The surface this nanobody covered on the bacterial ATP synthase delta subunit was mostly helical, formed by two stretches of helix and the loop between them. Every structure and binding effect described here was computed, and however plausible, none was measured.

Target sequence: MKITKQARRHAKRLFQACLVNGLPDEQKMRATVSAVAERQPRGYLAILTHFQRLARLELARRKATIESAAPLSAAVREALQAHLVRRHGEGLRFEFLPNPSLIGGLRIQVGSNVYDGSLRARLRELEEKLAR

Starting nanobody: QVQLQESGGGLVQAGGSLRVSCAASGRNSDFLFVAWFRQAPGKEREFLAAMLVLGVAIYGDSVRGRFTISRDYAKNSVDLQLDGLRPEDTAVYYCAAPRGDGSFRNPDGYAYWGQGTQVTVSS

The predicted pose of the binder on its target:
Amino acid sequence: MKITKQARRHAKRLFQACLVNGLPDEQKMRATVSAVAERQPRGYLAILTHFQRLARLELARRKATIESAAPLSAAVREALQAHLVRRHGEGLRFEFLPNPSLIGGLRIQVGSNVYDGSLRARLRELEEKLAR
Amino acid sequence: QVQLQESGGGLVQAGGSLRVSCAASGRNSDFLFVAWFRQAPGKEREFLAAMLVLGVAIYGDSVRGRFTISRDYAKNSVDLQLDGLRPEDTAVYYCAAPRGDGSFRNPDGYAYWGQGTQVTVSS
């Protein structure tokens, strides 16, 4: 379906109105979908289609995946989570996954952002401080 | 491109229940909203229900609380539970996905249709 620039702008405004403290509120989003479907404003199907896309992208942006060769200690996990929340904002969903192929390293992805050795260096600093 | 396929139809006695399912496949099929329609012989397609994003359901006036639409994320299907069936519910049941214009209740707003599944309710 072709989605006009106007319908995209409208969907974005509606999605922004569903944010509570910068986080998407599920109940507000459902109410918005219901209201648009009930009122059927001009271009409402295009509006709903783009609104659906925005919701999916937001969920993807808030997914933080941390892969490591060995299990991380609770203290290291907490410190890493706090660092990523400071950088990317609240409402992240963390997923810690084993990846034995990483041999002593980390792979960190938040949404489309993949973190390089700068986060690994900060992690090693935290591990050194906590190991004392 | 989306492909839709209905299943779950059959013969049932009045007062009985059936569950019909709509499986969607193809690119972006897990984002589409899906509607259910039915068509009795000699009649136009009638809107029954639509499953929108985030689990929002819209119902047609004729179902009046007897039909329930739901999404089964494990099967990637949109199901319609048919309860309290009557002989006048006998029809071919279709699922459909929108073209992007028109009203939810108007079949002309839908570009993708399944082949249909027959529901027959005996007295």

Numbering runs sequentially along each chain, not by an antibody scheme. In the starting binder's CDR1, Asp30 formed a salt bridge with target Arg56, Phe31 lay against target Gln52 and Arg56, and Phe33 met target Leu45. From CDR2, Val53, Leu54 and Val56 gathered around target Val33, while CDR3 reached target Tyr44 through Gly102 and Phe104. Each mutant was built on and compared with the current lead, meaning the best design up to that point.

## Mutant 1: V56S and F104G

The computed result for V56S with F104G was weaker binding. Binder Val56 had rested against target Arg30, Val33 and Ser34, and binder Phe104 against target Ala37 and Tyr44. The mutant could not be placed reliably, so its contacts were unknown. Stripping nonpolar surface from two loops probably hurt, though the effects could not be separated.

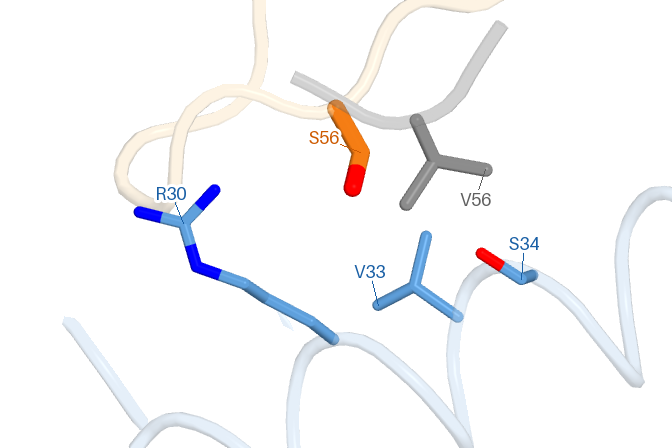
V56S beside target Arg30, Val33 and Ser34, with the old side chain gray, the new one orange and target residues blue. Each close-up shows one of several predicted models, with close polar atoms joined by dashes; the description keeps to bonds found in a majority of the models.

## Mutant 2: G100P

For G100P, the prediction was no real difference. Gly100 in CDR3 had only grazed target Met1 and Leu45. Proline contacted target Met1, Lys2, Ile3 and Ala46, with a backbone-to-backbone hydrogen bond to Ala46, and binder Phe33 gained target Leu48 and Thr49. However, binder Gly102 lost its backbone hydrogen bond to target Tyr44, perhaps cancelling those gains.

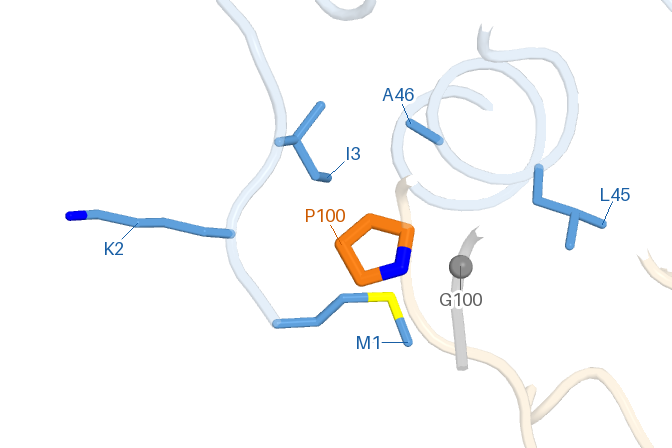
G100P with target Met1, Lys2, Ile3, Leu45 and Ala46.

## Mutant 3: G100V

In the modelling, G100V appeared neutral. Valine made much the same trade as proline, meeting target Met1 and Ala46 and bonding to the Ala46 backbone while the bond from binder Gly102 to target Tyr44 disappeared. The starting design remained the current lead.

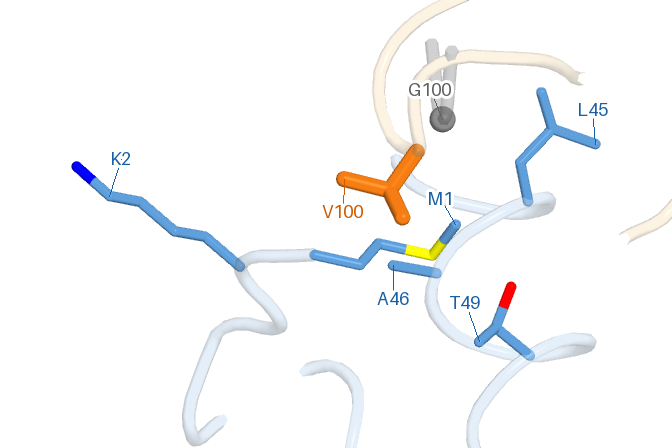
G100V near target Met1, Leu45 and Ala46.

## Mutant 4: L32I and V53I

The predicted verdict on L32I with V53I was improved binding. In CDR1, Leu32 had only brushed target Gln52, whereas Ile32 settled against target Thr49. In CDR2, Ile53 kept valine's contacts with target Val33 and Gln52 while adding a carbon. A closer nonpolar fit at either site could explain the gain. Both mutations were carried forward.

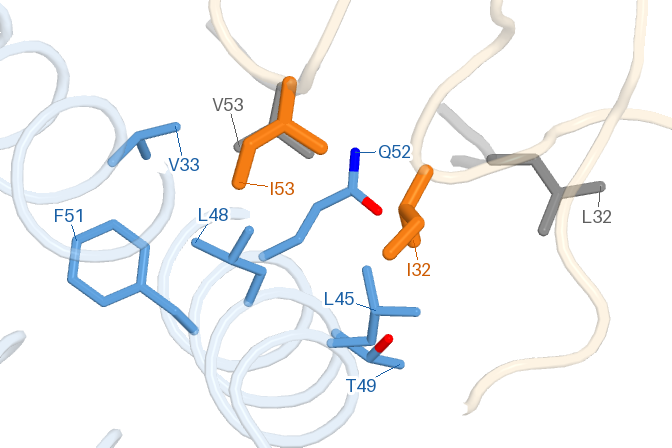
V53I and L32I among target Val33, Leu48, Thr49 and Gln52.

## Mutant 5: F104I

F104I appeared to improve predicted binding. In the current lead, binder Phe104 contacted target Ala37, Gln40 and Tyr44. Isoleucine kept those partners, but its backbone hydrogen bond moved from Tyr44 to Gln40. Binder Asp101 also gained contact with target Gly43 and Tyr44 and a hydrogen bond to the Gly43 backbone. The smaller hydrophobic side chain may have let CDR3 sit better against the target's loop. F104I was kept.

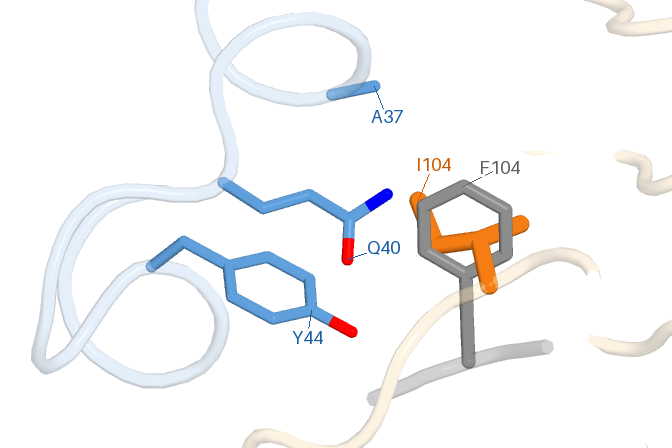
F104I with target Ala37, Gln40 and Tyr44.

## Mutant 6: G55L and R99I

Computed binding for G55L with R99I was essentially unaltered. Binder Gly55 had no consistent partner, and leucine merely skimmed target Arg30. Binder Arg99 had faint contact with target Met1 and Leu45, and isoleucine with Leu45 alone. Although binder Ile32 gained target Leu45, both mutated sites seemed too peripheral to matter, and neither change was kept.

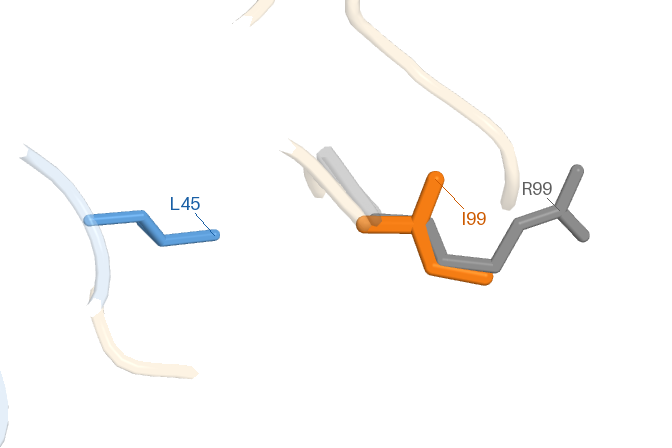
R99I near target Leu45.

## Mutant 7: L54D and R99L

For L54D with R99L, the prediction was far worse binding. Binder Leu54 had nestled against target Met29 and Phe51, but aspartate retained only the backbone hydrogen bond to target Arg30. The pose shifted, separating binder Ile53 from target Leu48 and binder Val56 from target Ser34, and breaking binder Asp101's bond to target Gly43. Binder residue 99 stayed marginal, so a charge facing a nonpolar patch was the likelier cause.

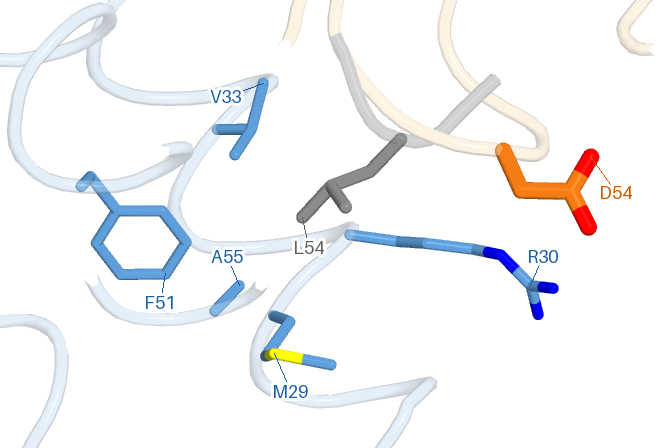
L54D with target Met29, Arg30 and Phe51.

## Mutant 8: I32F and S103T

In the modelling, I32F with S103T appeared to compromise binding. Binder Ile32 had lain against target Leu48 and Thr49, while phenylalanine spread over Leu45, Leu48 and Gln52 and left Thr49. In CDR3, Thr103 made firmer contact with target Gln40 than serine had. The ring may have fitted the helix less well, but the contacts gave no clear explanation.

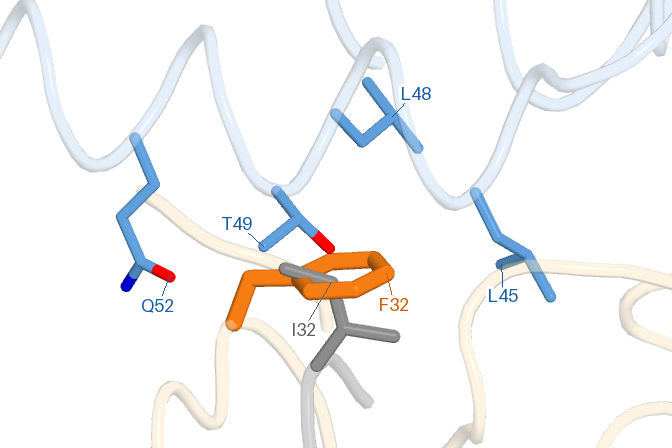
I32F against target Leu45, Leu48, Thr49 and Gln52.

## Mutant 9: F33N and R99L

The predicted verdict on F33N with R99L was worsened binding. Binder Phe33 had leaned on target Leu45, but the nanobody took a different pose, in which Asn33 scarcely reached target Gln52 and binder Leu99 had no lasting contact. A polar amide is a poor partner for leucine, which could explain the result, although F33N was not tested alone.

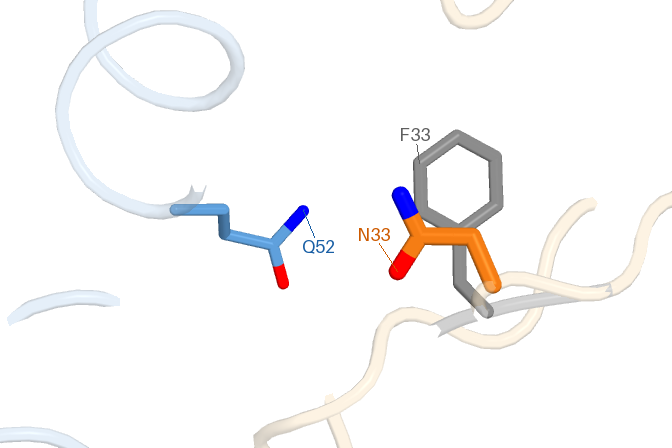
F33N near target Gln52, with the old binder laid onto the new pose.

## Mutant 10: I32V and I104D

I32V with I104D appeared to impair predicted binding severely. No dependable pose emerged, leaving only the old contacts to reason from. Valine shortened the binder side chain that had met target Leu48 and Thr49. Aspartate put a charge where binder Ile104 had met target Ala37, Gln40 and Tyr44. Burying a carboxylate is costly, so I104D was the stronger suspect.

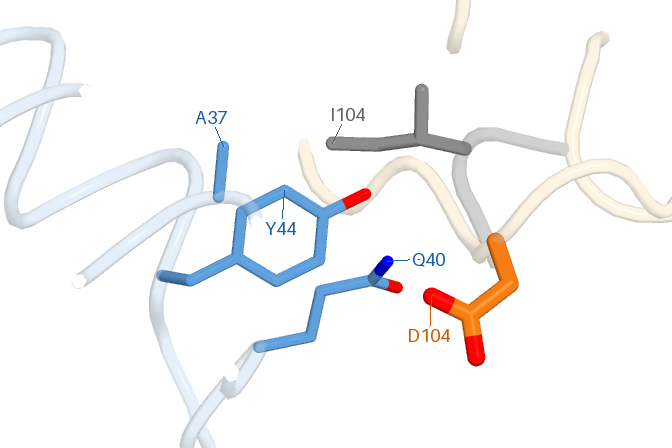
I104D with target Ala37, Gln40 and Tyr44, the mutant laid onto the earlier design's pose.

## Mutant 11: G100P

Computed binding for G100P, now on a lead carrying L32I, V53I and F104I, was about unchanged. Glycine had lightly touched target Tyr44 and Leu45, and this time proline only grazed Leu45. Binder Asp101 lost its packing against target Gly43 and Tyr44 at no evident cost. The current lead stayed.

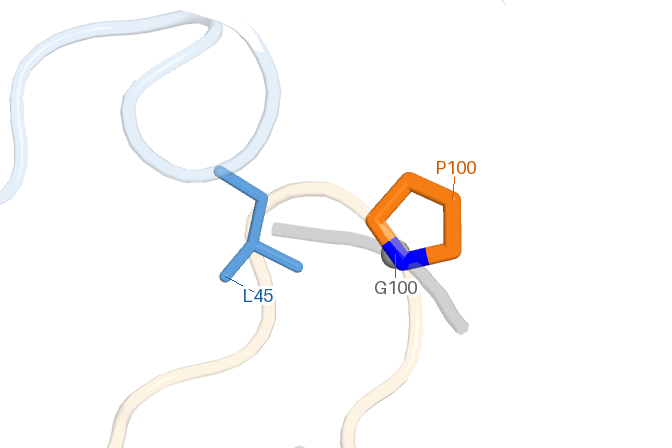
G100P beside target Leu45.

## Mutant 12: I53L and G102N

For I53L with G102N, the prediction was worse binding. Binder Leu53 still met target Val33, Leu48 and Gln52, and binder Asn102 kept the backbone hydrogen bond to target Tyr44, so the contacts did not explain the drop. Altered branching in CDR2 or the loss of glycine's backbone freedom in CDR3 might have contributed.

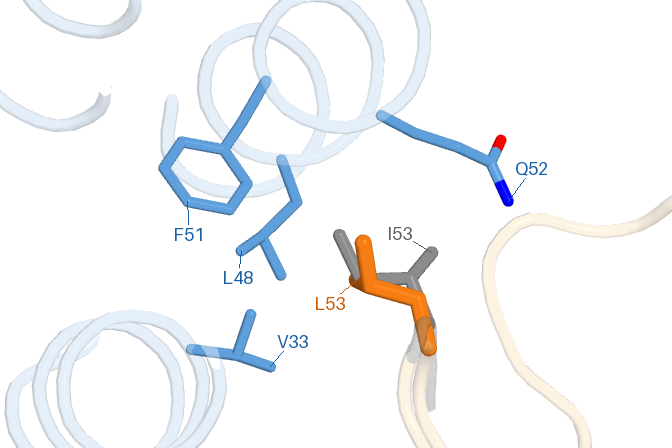
I53L among target Val33, Leu48, Phe51 and Gln52.

## Mutant 13: I32S and I104A

In the modelling, I32S with I104A appeared to compromise binding badly. Binder Ser32 exchanged packing against target Leu48 and Thr49 for hydrogen bonds to Gln52 and Arg56. Binder Ala104 left target Ala37 and Gln40, touching Leu45 and bonding through its backbone to Tyr44. The pose shifted, and CDR2 lost contacts with target Val33 and Leu48. The new bonds and extra packing by binder Phe33 and Leu54 apparently could not replace the isoleucines.

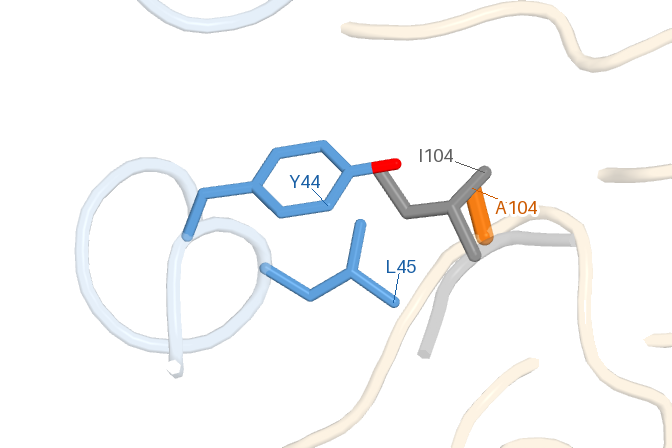
I104A with target Tyr44 and Leu45, the old binder laid onto the new pose.

## Mutant 14: L54F

L54F appeared to have no effect on predicted binding. Phenylalanine preserved leucine's contacts with target Met29 and Phe51 and its backbone bond to Arg30, and also reached target Val33 and Ala55. This patch seemed to accept a larger hydrophobic group without rewarding it, and the current lead kept Leu54.

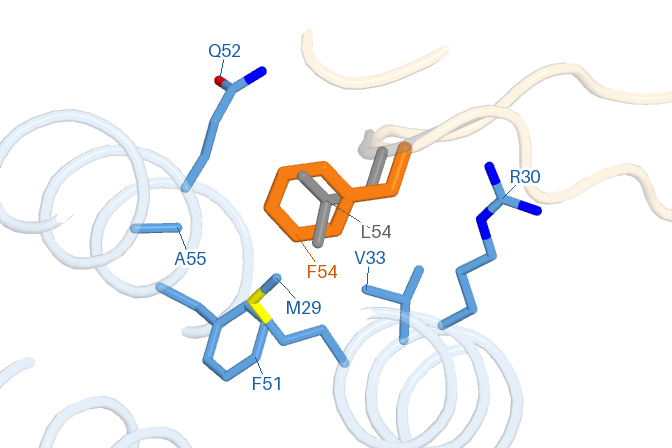
L54F with target Met29, Arg30, Val33, Phe51 and Ala55.

## Mutant 15: F33V and G100P

The predicted verdict on F33V with G100P was improved binding. The binder's new Val33 held the contact with target Leu45, which binder Pro100 only brushed. Binder Leu52 gained target Ala37, while binder Asp101 again lost packing against target Gly43 and Tyr44. G100P alone had been neutral on this same lead, which pointed to F33V, possibly in concert with the proline. The smaller side chain may have let neighbouring residues approach the target. Both mutations were carried forward.

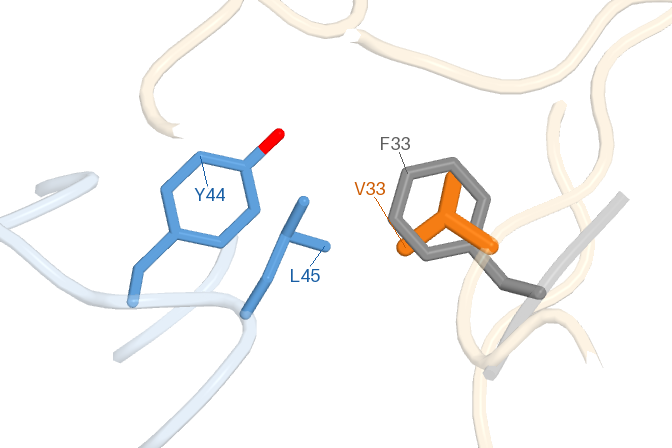
F33V near target Tyr44 and Leu45.

## Mutant 16: I32F and I53T

The computed result for I32F with I53T was much weaker binding. Binder Phe32 met target Thr49 and Gln52, and binder Thr53 kept target Val33 and Gln52, adding a hydrogen bond to the latter. Both, however, lost target Leu48. Despite some new CDR3 contacts, binder Val33, Leu52 and Leu54 parted from target Leu45, Ala37 and Phe51, respectively. The hydrophobic centre of the interface had probably loosened.

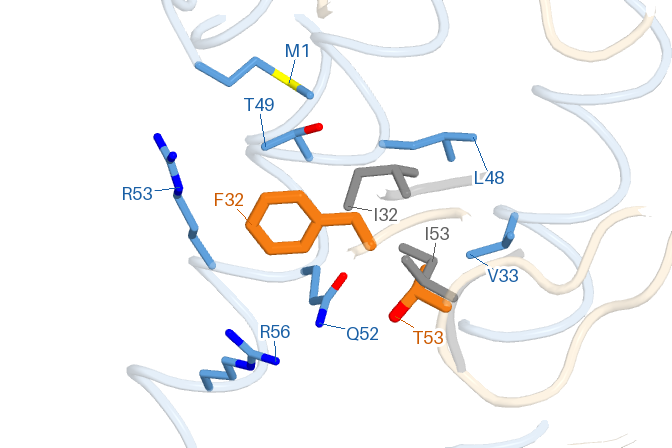
I53T and I32F with target Val33, Leu48, Thr49 and Gln52.

## Mutant 17: L52F and L54F

For L52F with L54F, the prediction was no real difference. Binder Phe52 kept target Ala37 and swapped target Val33 for Leu48, while binder Phe54 added target Val33 and Gln52. Binder Ile104 lost target Ala37. The rings seemed to redistribute the packing without improving it, and neither was kept.

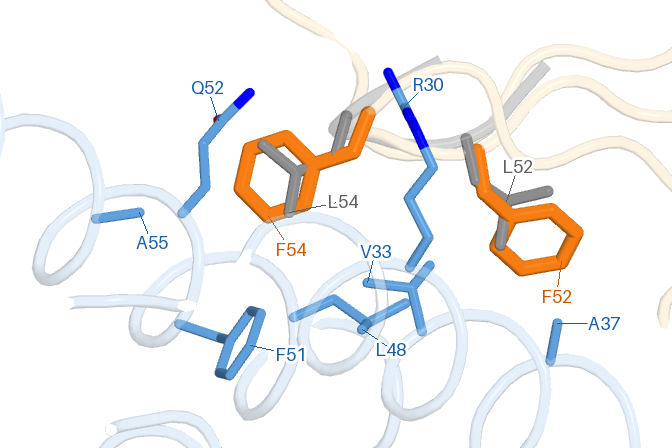
L54F and L52F among target Val33, Ala37, Leu48, Phe51 and Gln52.

## The resulting design

The best design overall was mutant 15, carrying L32I, F33V, V53I, G100P and F104I. It was predicted to bind far better than the starting nanobody, with moderate confidence in the modelled interface.

Final sequence: QVQLQESGGGLVQAGGSLRVSCAASGRNSDFIVVAWFRQAPGKEREFLAAMLILGVAIYGDSVRGRFTISRDYAKNSVDLQLDGLRPEDTAVYYCAAPRPDGSIRNPDGYAYWGQGTQVTVSS

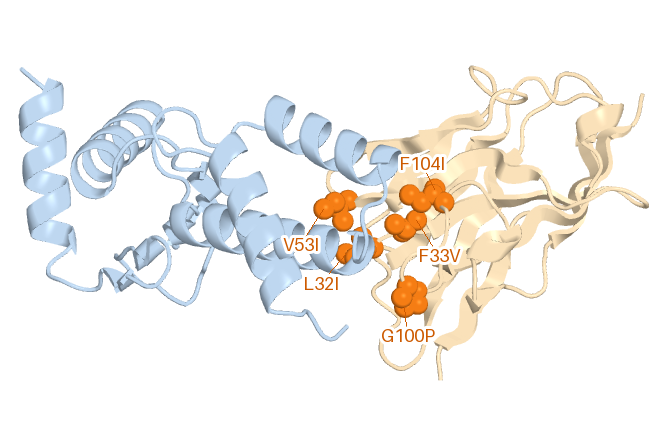
The whole final complex, with the target pale blue, the binder pale orange and side chains that differ from the start as orange spheres.

Against this target, the predictions favored medium-sized aliphatic side chains across the helical surface. In CDR1, that meant Ile32 against target Leu48 and Thr49, and Val33 against target Leu45. In CDR2, Ile53 spanned target Val33, Leu48 and Gln52, with binder Leu52 and Val56 also meeting target Val33. Binder position 54 accepted either leucine or phenylalanine against target Met29 and Phe51. In CDR3, Ile104 fitted against target Ala37, Gln40 and Tyr44, accompanied by hydrogen bonds from binder Asp101 to the target Gly43 backbone and from the binder Gly102 backbone to target Tyr44.

The predictions argued against aspartate at binder positions 54 and 104, polar or very small residues at the main packing sites, and phenylalanine at 32, although all of those warnings came from double mutants. Extra bulk at binder positions 52 and 54 brought no predicted gain, and nor did hydrophobic residues at the peripheral positions 55 and 99. A well-fitted nonpolar side chain generally appeared to be worth more than a larger one or an added hydrogen bond.